User: The target is phosphohistidine phosphatase from Gammaproteobacteria.

Target sequence: MKMLTLVRHAKSSWKDPELSDFDRPLNKRGKRDLPLMAARLVDMNIQPDLILSSGARRAMATAELIAMEQDYSTDKIIEIPELYHARSETLINLLQSQSDHYRSILVVGHSPTLEMASFYLTQELIPKFPTSGVIQLALSITSWEEVAESCGTLERLDYPKLHP

Starting nanobody, numbered sequentially along the chain: QVQLQESGGGLVQPGGSLRLSCAASGDISSIKNMGWYRQSPGKQRELVATIFQGDMTAHVYSVKGRFTISRENAKNAWYLQMNSLKPEDTGVYYCHALTRGGRESWGQGTQVTVSS

Model: All structures and binding outcomes here are computed predictions, with no affinity measurements behind them.

User: What happens to binding when the nanobody carries K32L and M56V?

Model: Binding probably improves. In CDR1, K32 forms a salt bridge with target E145 and a hydrogen bond to the target's Q96 backbone; leucine instead rests against S97 and E145. In CDR2, M56 lies against target I80, E82 and L94, while the shorter valine keeps only E82. Binder E104 also loses its hydrogen bond to target S99. These losses don't explain the gain, and neither mutation can take the credit alone. Both enter the baseline.

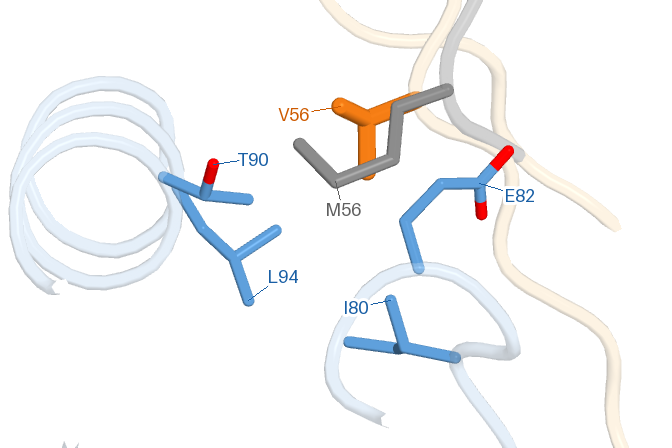
M56V beside target I80, E82, T90 and L94, with the old side chain gray, the new one orange and target residues blue. Each close-up shows one of several predicted models, with close polar atoms joined by dashes; the description keeps to bonds found in a majority of the models.

User: I'm tempted to drop N33K. Would that mean missing a better binder?

Model: No, drop it; predicted binding declines sharply. N33 in CDR1 hydrogen-bonds to the backbone of target S97, and with lysine the nanobody cannot be placed reliably. A long, charged side chain may be unable to reproduce that short-range bond.

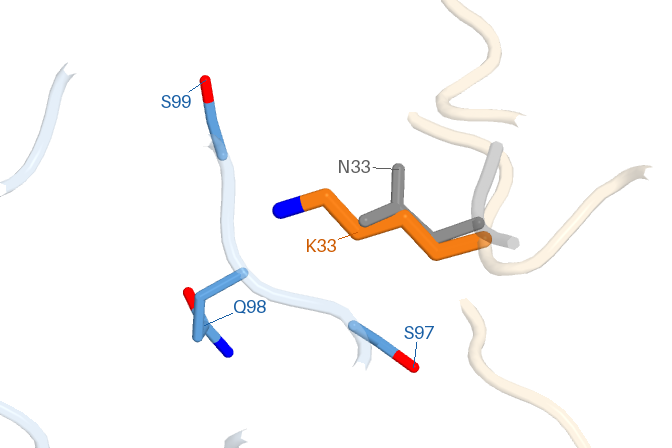
N33K with target S97, Q98 and S99.

User: Is binding gained or reduced with D55L?

Model: Greatly reduced, in the prediction. Both aspartate and leucine at this CDR2 position only graze target E82, and binder F52 even picks up contact with target Q98. The contacts don't account for the drop. D55 stays.

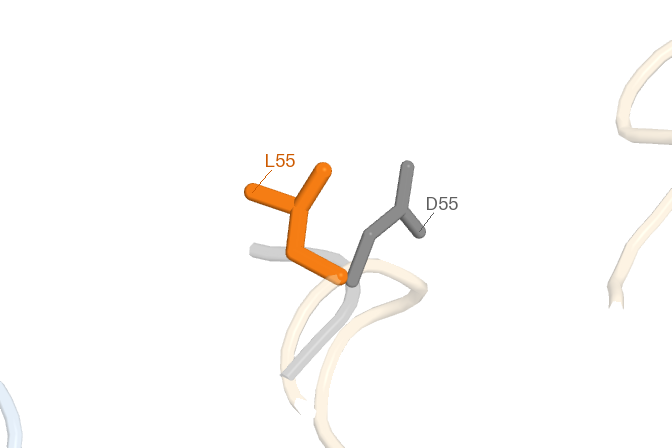
D55L, with no target residue close enough to be drawn.

User: Estimate whether T57A with H59S improves, impairs or maintains binding.

Model: The pair likely impairs it badly. In CDR2, T57's backbone hydrogen-bonds to target E82, whereas alanine only brushes E79, I80 and P81. H59 pairs backbone to backbone with target E79, makes a further hydrogen bond to it, and rests on E79 and P81. Serine retains just the backbone pairing. Binder Y61 gains a backbone bond to target D75, but F52 loses contact with target S97. Smaller side chains may leave this stretch poorly supported, though either mutation could be responsible.

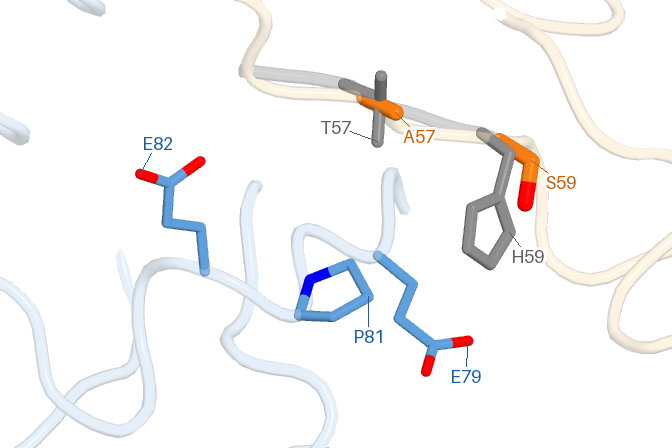
T57A and H59S with target E79, P81 and E82.

User: How does binding respond to G54T?

Model: It probably improves. G54 in CDR2 has no lasting contact with the target, and threonine just reaches N93 on a target helix. So light a touch is a thin explanation; replacing a flexible glycine might also steady the loop. T54 joins the baseline.

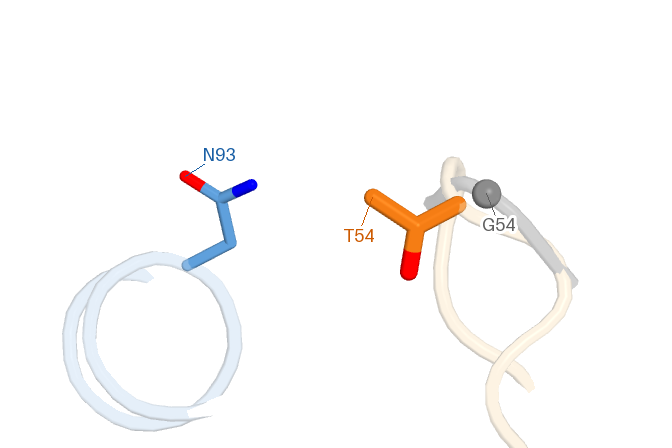
G54T with target N93.

User: Would I miss a better binder by skipping L98K with R100S?

Model: No, binding is expected to fall steeply. In CDR3, binder L98 nestles against target Q98 and S99, while R100 lightly touches target E145. The double mutant has no dependable modelled position on the target. Lost hydrophobic packing or lost charge attraction could contribute, but this step cannot separate them.

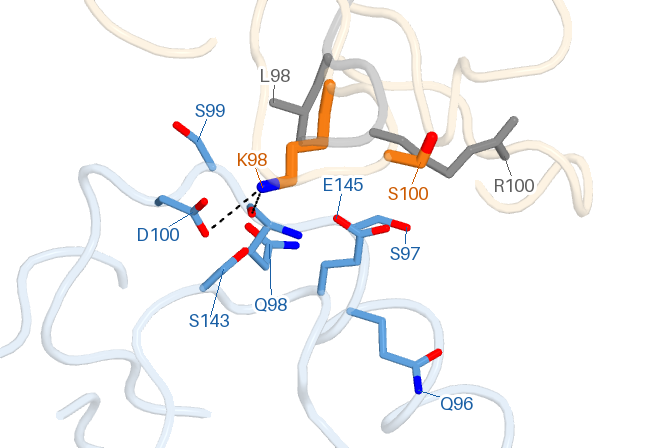
L98K and R100S with target Q96, S97, Q98, S99, D100, S143 and E145.

User: Does A58V gain or lose binding?

Model: It loses a great deal, by prediction. A58 in CDR2 sits against target I80, and with valine no convincing complex emerges. Since neighboring binder H59 pairs with the target backbone, there may be room here for a methyl group but not a branched side chain.

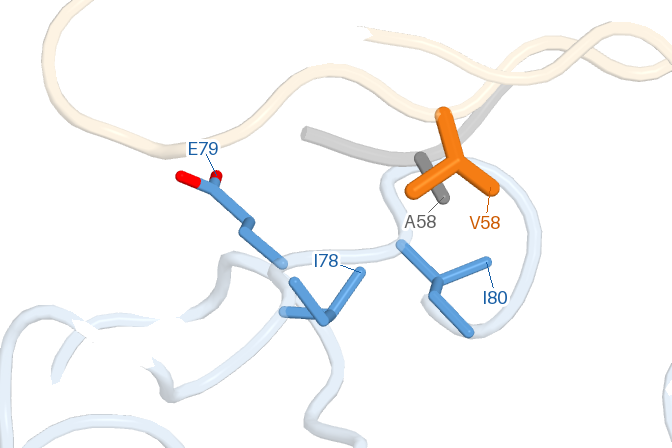
A58V with target I78, E79 and I80.

User: What is your estimate for L98E: better, worse or level?

Model: Likely far worse. The leucine's packing against target Q98 and S99 gives way to an uncertain binding arrangement. Binder R100 is untouched this time, so changing position 98 is enough to do the damage. Putting a charge in a sheltered spot may be costly.

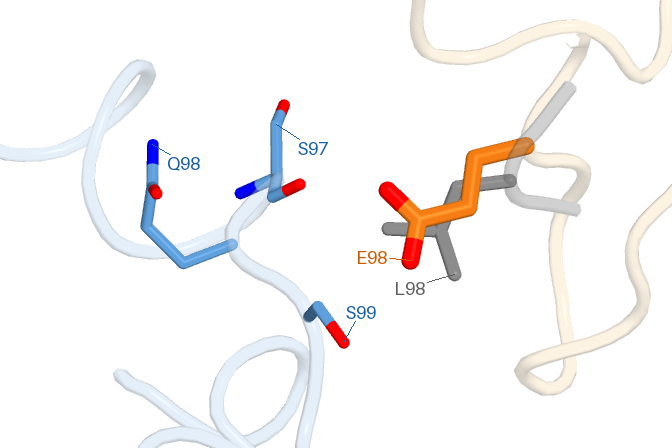
L98E with target S97, Q98 and S99.

User: What happens to binding with L98T?

Model: It probably deteriorates severely. Again the model cannot settle where the nanobody sits, whereas leucine lies against target Q98 and S99. Threonine is neutral, so charge cannot be the whole story. Together, the substitutions suggest a need for leucine's shape and hydrophobic bulk, and the baseline keeps it.

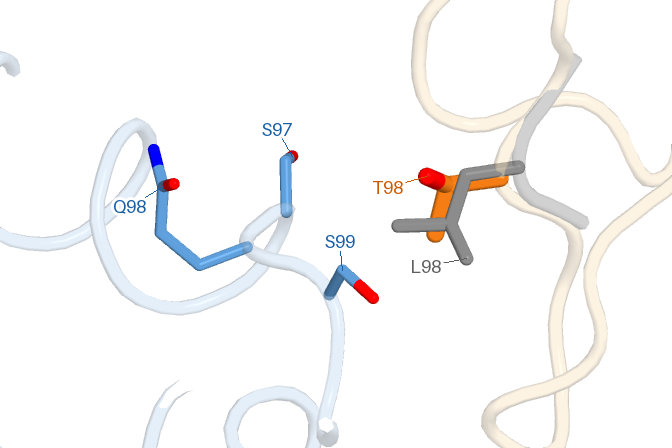
L98T with target S97, Q98 and S99.

User: I'm inclined to leave out H59L with G101Y. Would I be passing up a better binder?

Model: No, predicted binding is much weaker. Leucine at 59 preserves the backbone pairing with target E79 but gives up histidine's additional hydrogen bond and its packing on E79 and P81. In CDR3, tyrosine at 101 keeps glycine's backbone bond to target E145 and adds nothing. The same histidine contacts disappear with H59S, which makes position 59 a suspect, although neither mutation there is tested alone.

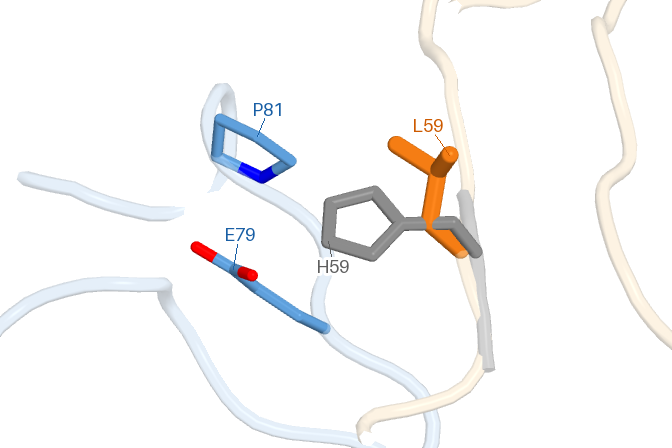
H59L with target E79 and P81.

User: Is binding gained or reduced with F52K?

Model: Heavily reduced, according to the model. The ring of F52 in CDR2 rests on L94 and S97 of a target helix; with lysine, the pose is in doubt. A flexible, charged chain is presumably a poor substitute for a flat hydrophobic face beside the target's leucine.

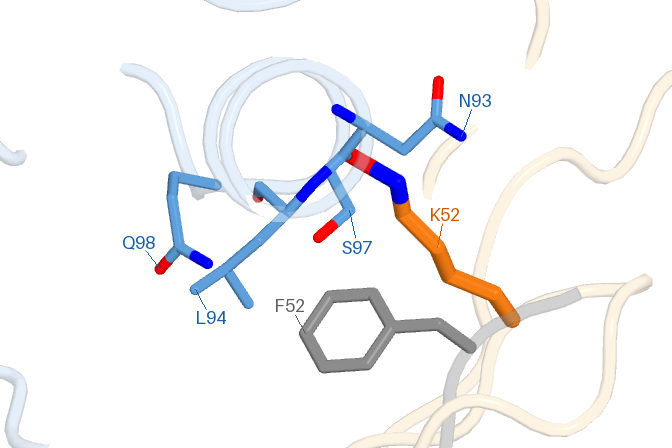
F52K with target N93, L94, S97 and Q98.

User: Estimate whether E104S improves, impairs or maintains binding.

Model: It likely impairs binding substantially. E104 in CDR3 only skims target S99 and H101, and serine makes no persistent contact. The penalty is larger than those contacts suggest, so the glutamate may contribute through its charge or by supporting the loop.

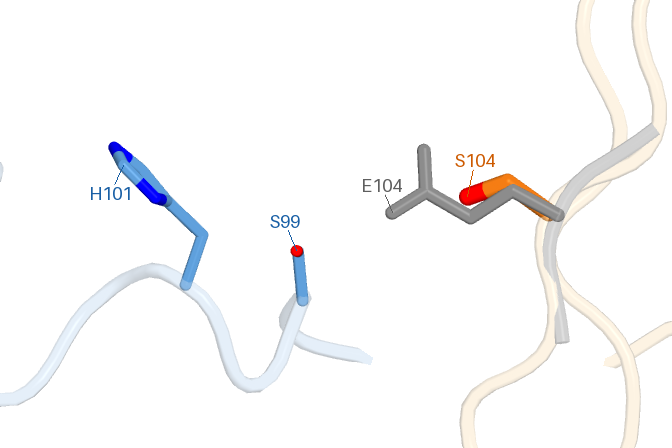
E104S with target S99 and H101.

User: How does the nanobody fare with V56L and T57I?

Model: Binding probably deteriorates. In this baseline, V56 contacts target E82 and L94, while leucine shifts onto I80. At 57, threonine and isoleucine both sit loosely beside target residues E79 through E82. Moving off L94 or losing the threonine hydroxyl might matter, but the effects are entangled. Neither mutation is kept.

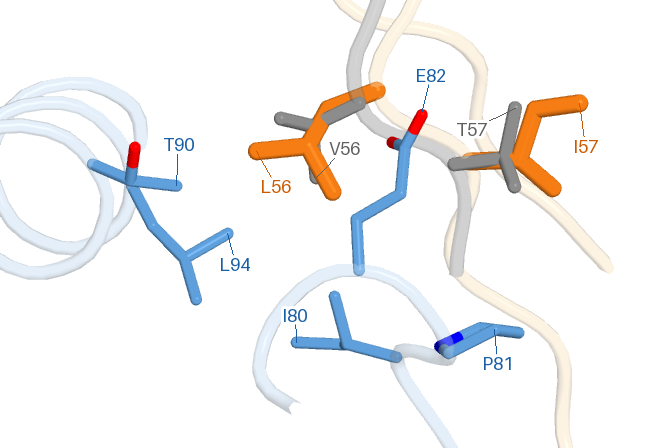
V56L and T57I with target I80, P81, E82, T90 and L94.

User: Suppose I drop L32F. Do I miss a better binder?

Model: No, computed binding declines markedly. L32 leans on target E145, whereas phenylalanine leans on S97 instead. Binder E104 gains a hydrogen bond to target H101, which evidently doesn't compensate. The larger, rigid ring may fit this spot less well than leucine.

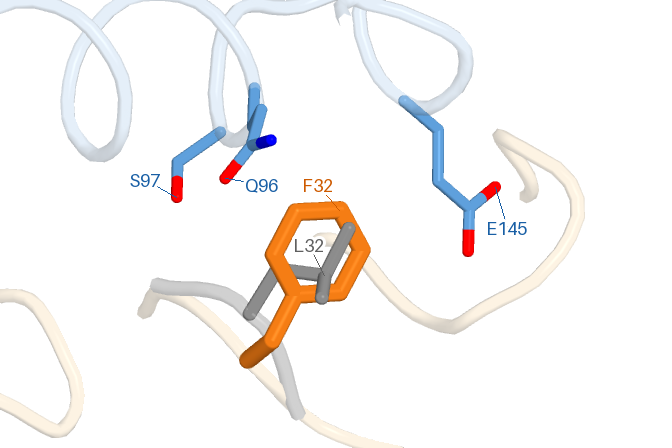
L32F with target Q96, S97 and E145.

User: Is binding gained or reduced with E104L?

Model: The prediction is a large reduction. Glutamate's light contact with target S99 and H101 is replaced by a complex too uncertain to interpret. Both a small polar residue and a hydrophobic one fare poorly here, which suggests that the carboxylate matters.

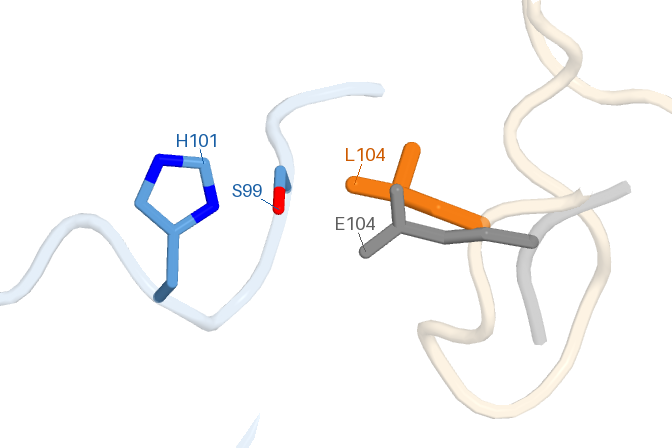
E104L with target S99 and H101.

User: Would you expect F52Y to improve, impair or maintain binding?

Model: It likely improves binding. Tyrosine preserves the ring's packing on target L94 and S97 and adds a hydrogen bond to Q98. Unlike lysine, it offers a polar tip while keeping the aromatic face, which plausibly suits a hydrophobic patch with a polar rim. Y52 goes into the baseline.

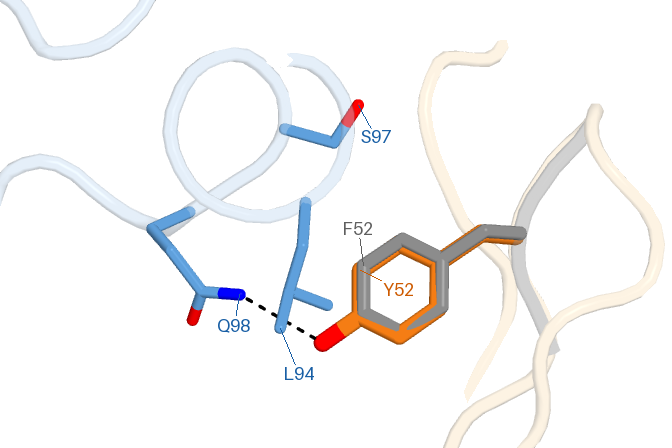
F52Y with target L94, S97 and Q98.

User: What happens to binding when the nanobody carries G102Q?

Model: It probably improves. G102 in CDR3 offers only a backbone hydrogen bond to target E145. Glutamine keeps that, bonds to E145 through its side chain too, hydrogen-bonds to the backbone of target Q98 and D100, and lies against S99 and D100. Its amide can both donate and accept hydrogen bonds, which seems to suit this polar loop. Binder V60 loses contact with target K76, and binder L98 with target Q98, but the gains apparently outweigh that. Q102 is carried forward.

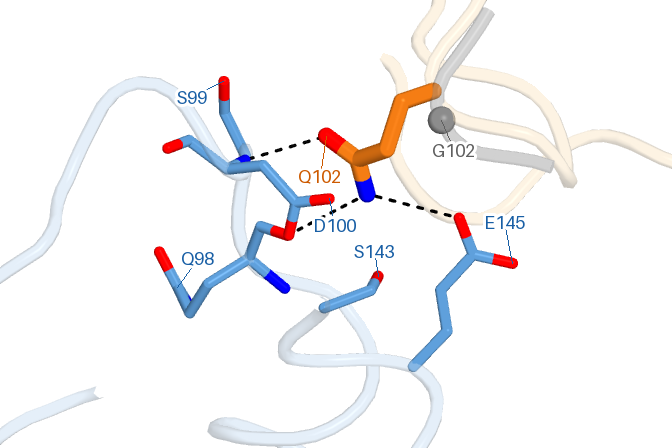
G102Q with target Q98, S99, D100, S143 and E145.

User: I'm tempted to drop T57R. Would that mean missing a better binder?

Model: No, it is predicted to bind about the same. Here T57 hydrogen-bonds to target E82 through both backbone and side chain; arginine keeps the backbone bond and forms a salt bridge. In the framework, V60 regains target K76, and Y61 gains a backbone bond to target D75 and packing on I77. However, binder H59 loses its side-chain hydrogen bond to target E79 and its packing on E79 and P81. The changes seem to cancel, so T57 stays.

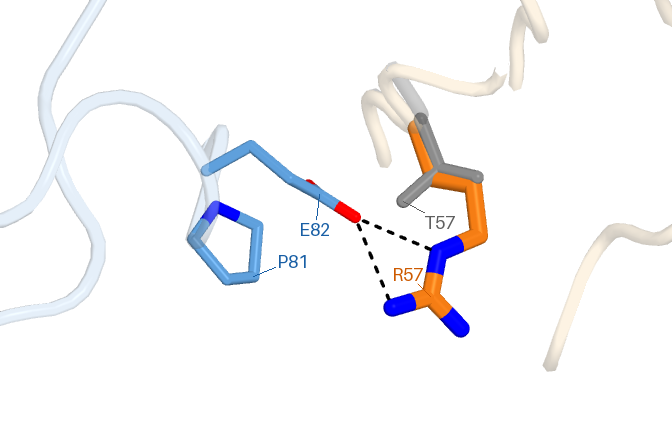
T57R with target P81 and E82.

User: Which design comes out best overall?

Model: The one with K32L, F52Y, G54T, M56V and G102Q. It is predicted to bind far better than the starting nanobody, and its interface is modelled with confidence.

Final sequence: QVQLQESGGGLVQPGGSLRLSCAASGDISSILNMGWYRQSPGKQRELVATIYQTDVTAHVYSVKGRFTISRENAKNAWYLQMNSLKPEDTGVYYCHALTRGQRESWGQGTQVTVSS

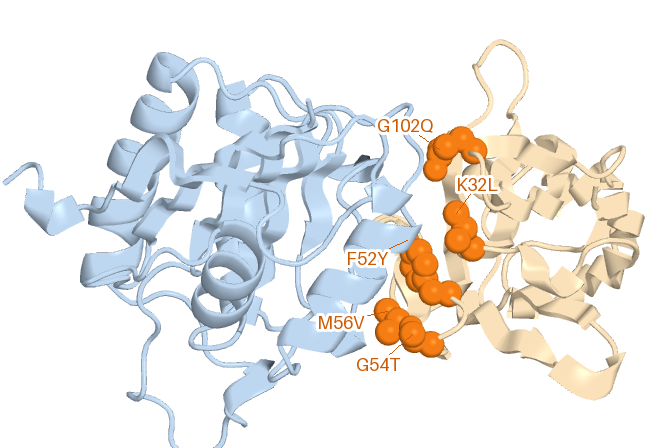
The whole final complex, with the target pale blue, the binder pale orange and the side chains that differ from the start as orange spheres.

User: What does this target want from a binder?

Model: The predictions favor close fit across neighboring patches. Along the target's I77 to E82 stretch, binder H59 and Y61 pair with the backbone. Around them, the preferred arrangement has a small alanine at 58 against I80, histidine at 59 on E79 and P81, valine at 56, and threonine or arginine at 57 to engage E82. The framework adds L47 and V60 on target I78, Y61 on M60 and E64, and K64 in a salt bridge with E79, though none of these is varied.

On the target helix bearing N93, L94 and S97, the predictions favor an aromatic ring at binder position 52, best with a hydroxyl to reach Q98, along with threonine at 54 and asparagine at 33. Around the adjoining target loop and E145, they favor leucine at binder positions 32 and 98, glutamine at 102 for hydrogen bonding, and glutamate at 104.

They argue against lysine at 33 or 52, polar or charged residues at 98, and extra bulk from valine at 58 or phenylalanine at 32. Replacing binder H59 is also suspect, though that evidence comes only from paired mutations. Finally, binder D55 and E104 are best left alone: their contacts look minor, yet every substitution tried there carries a large predicted cost.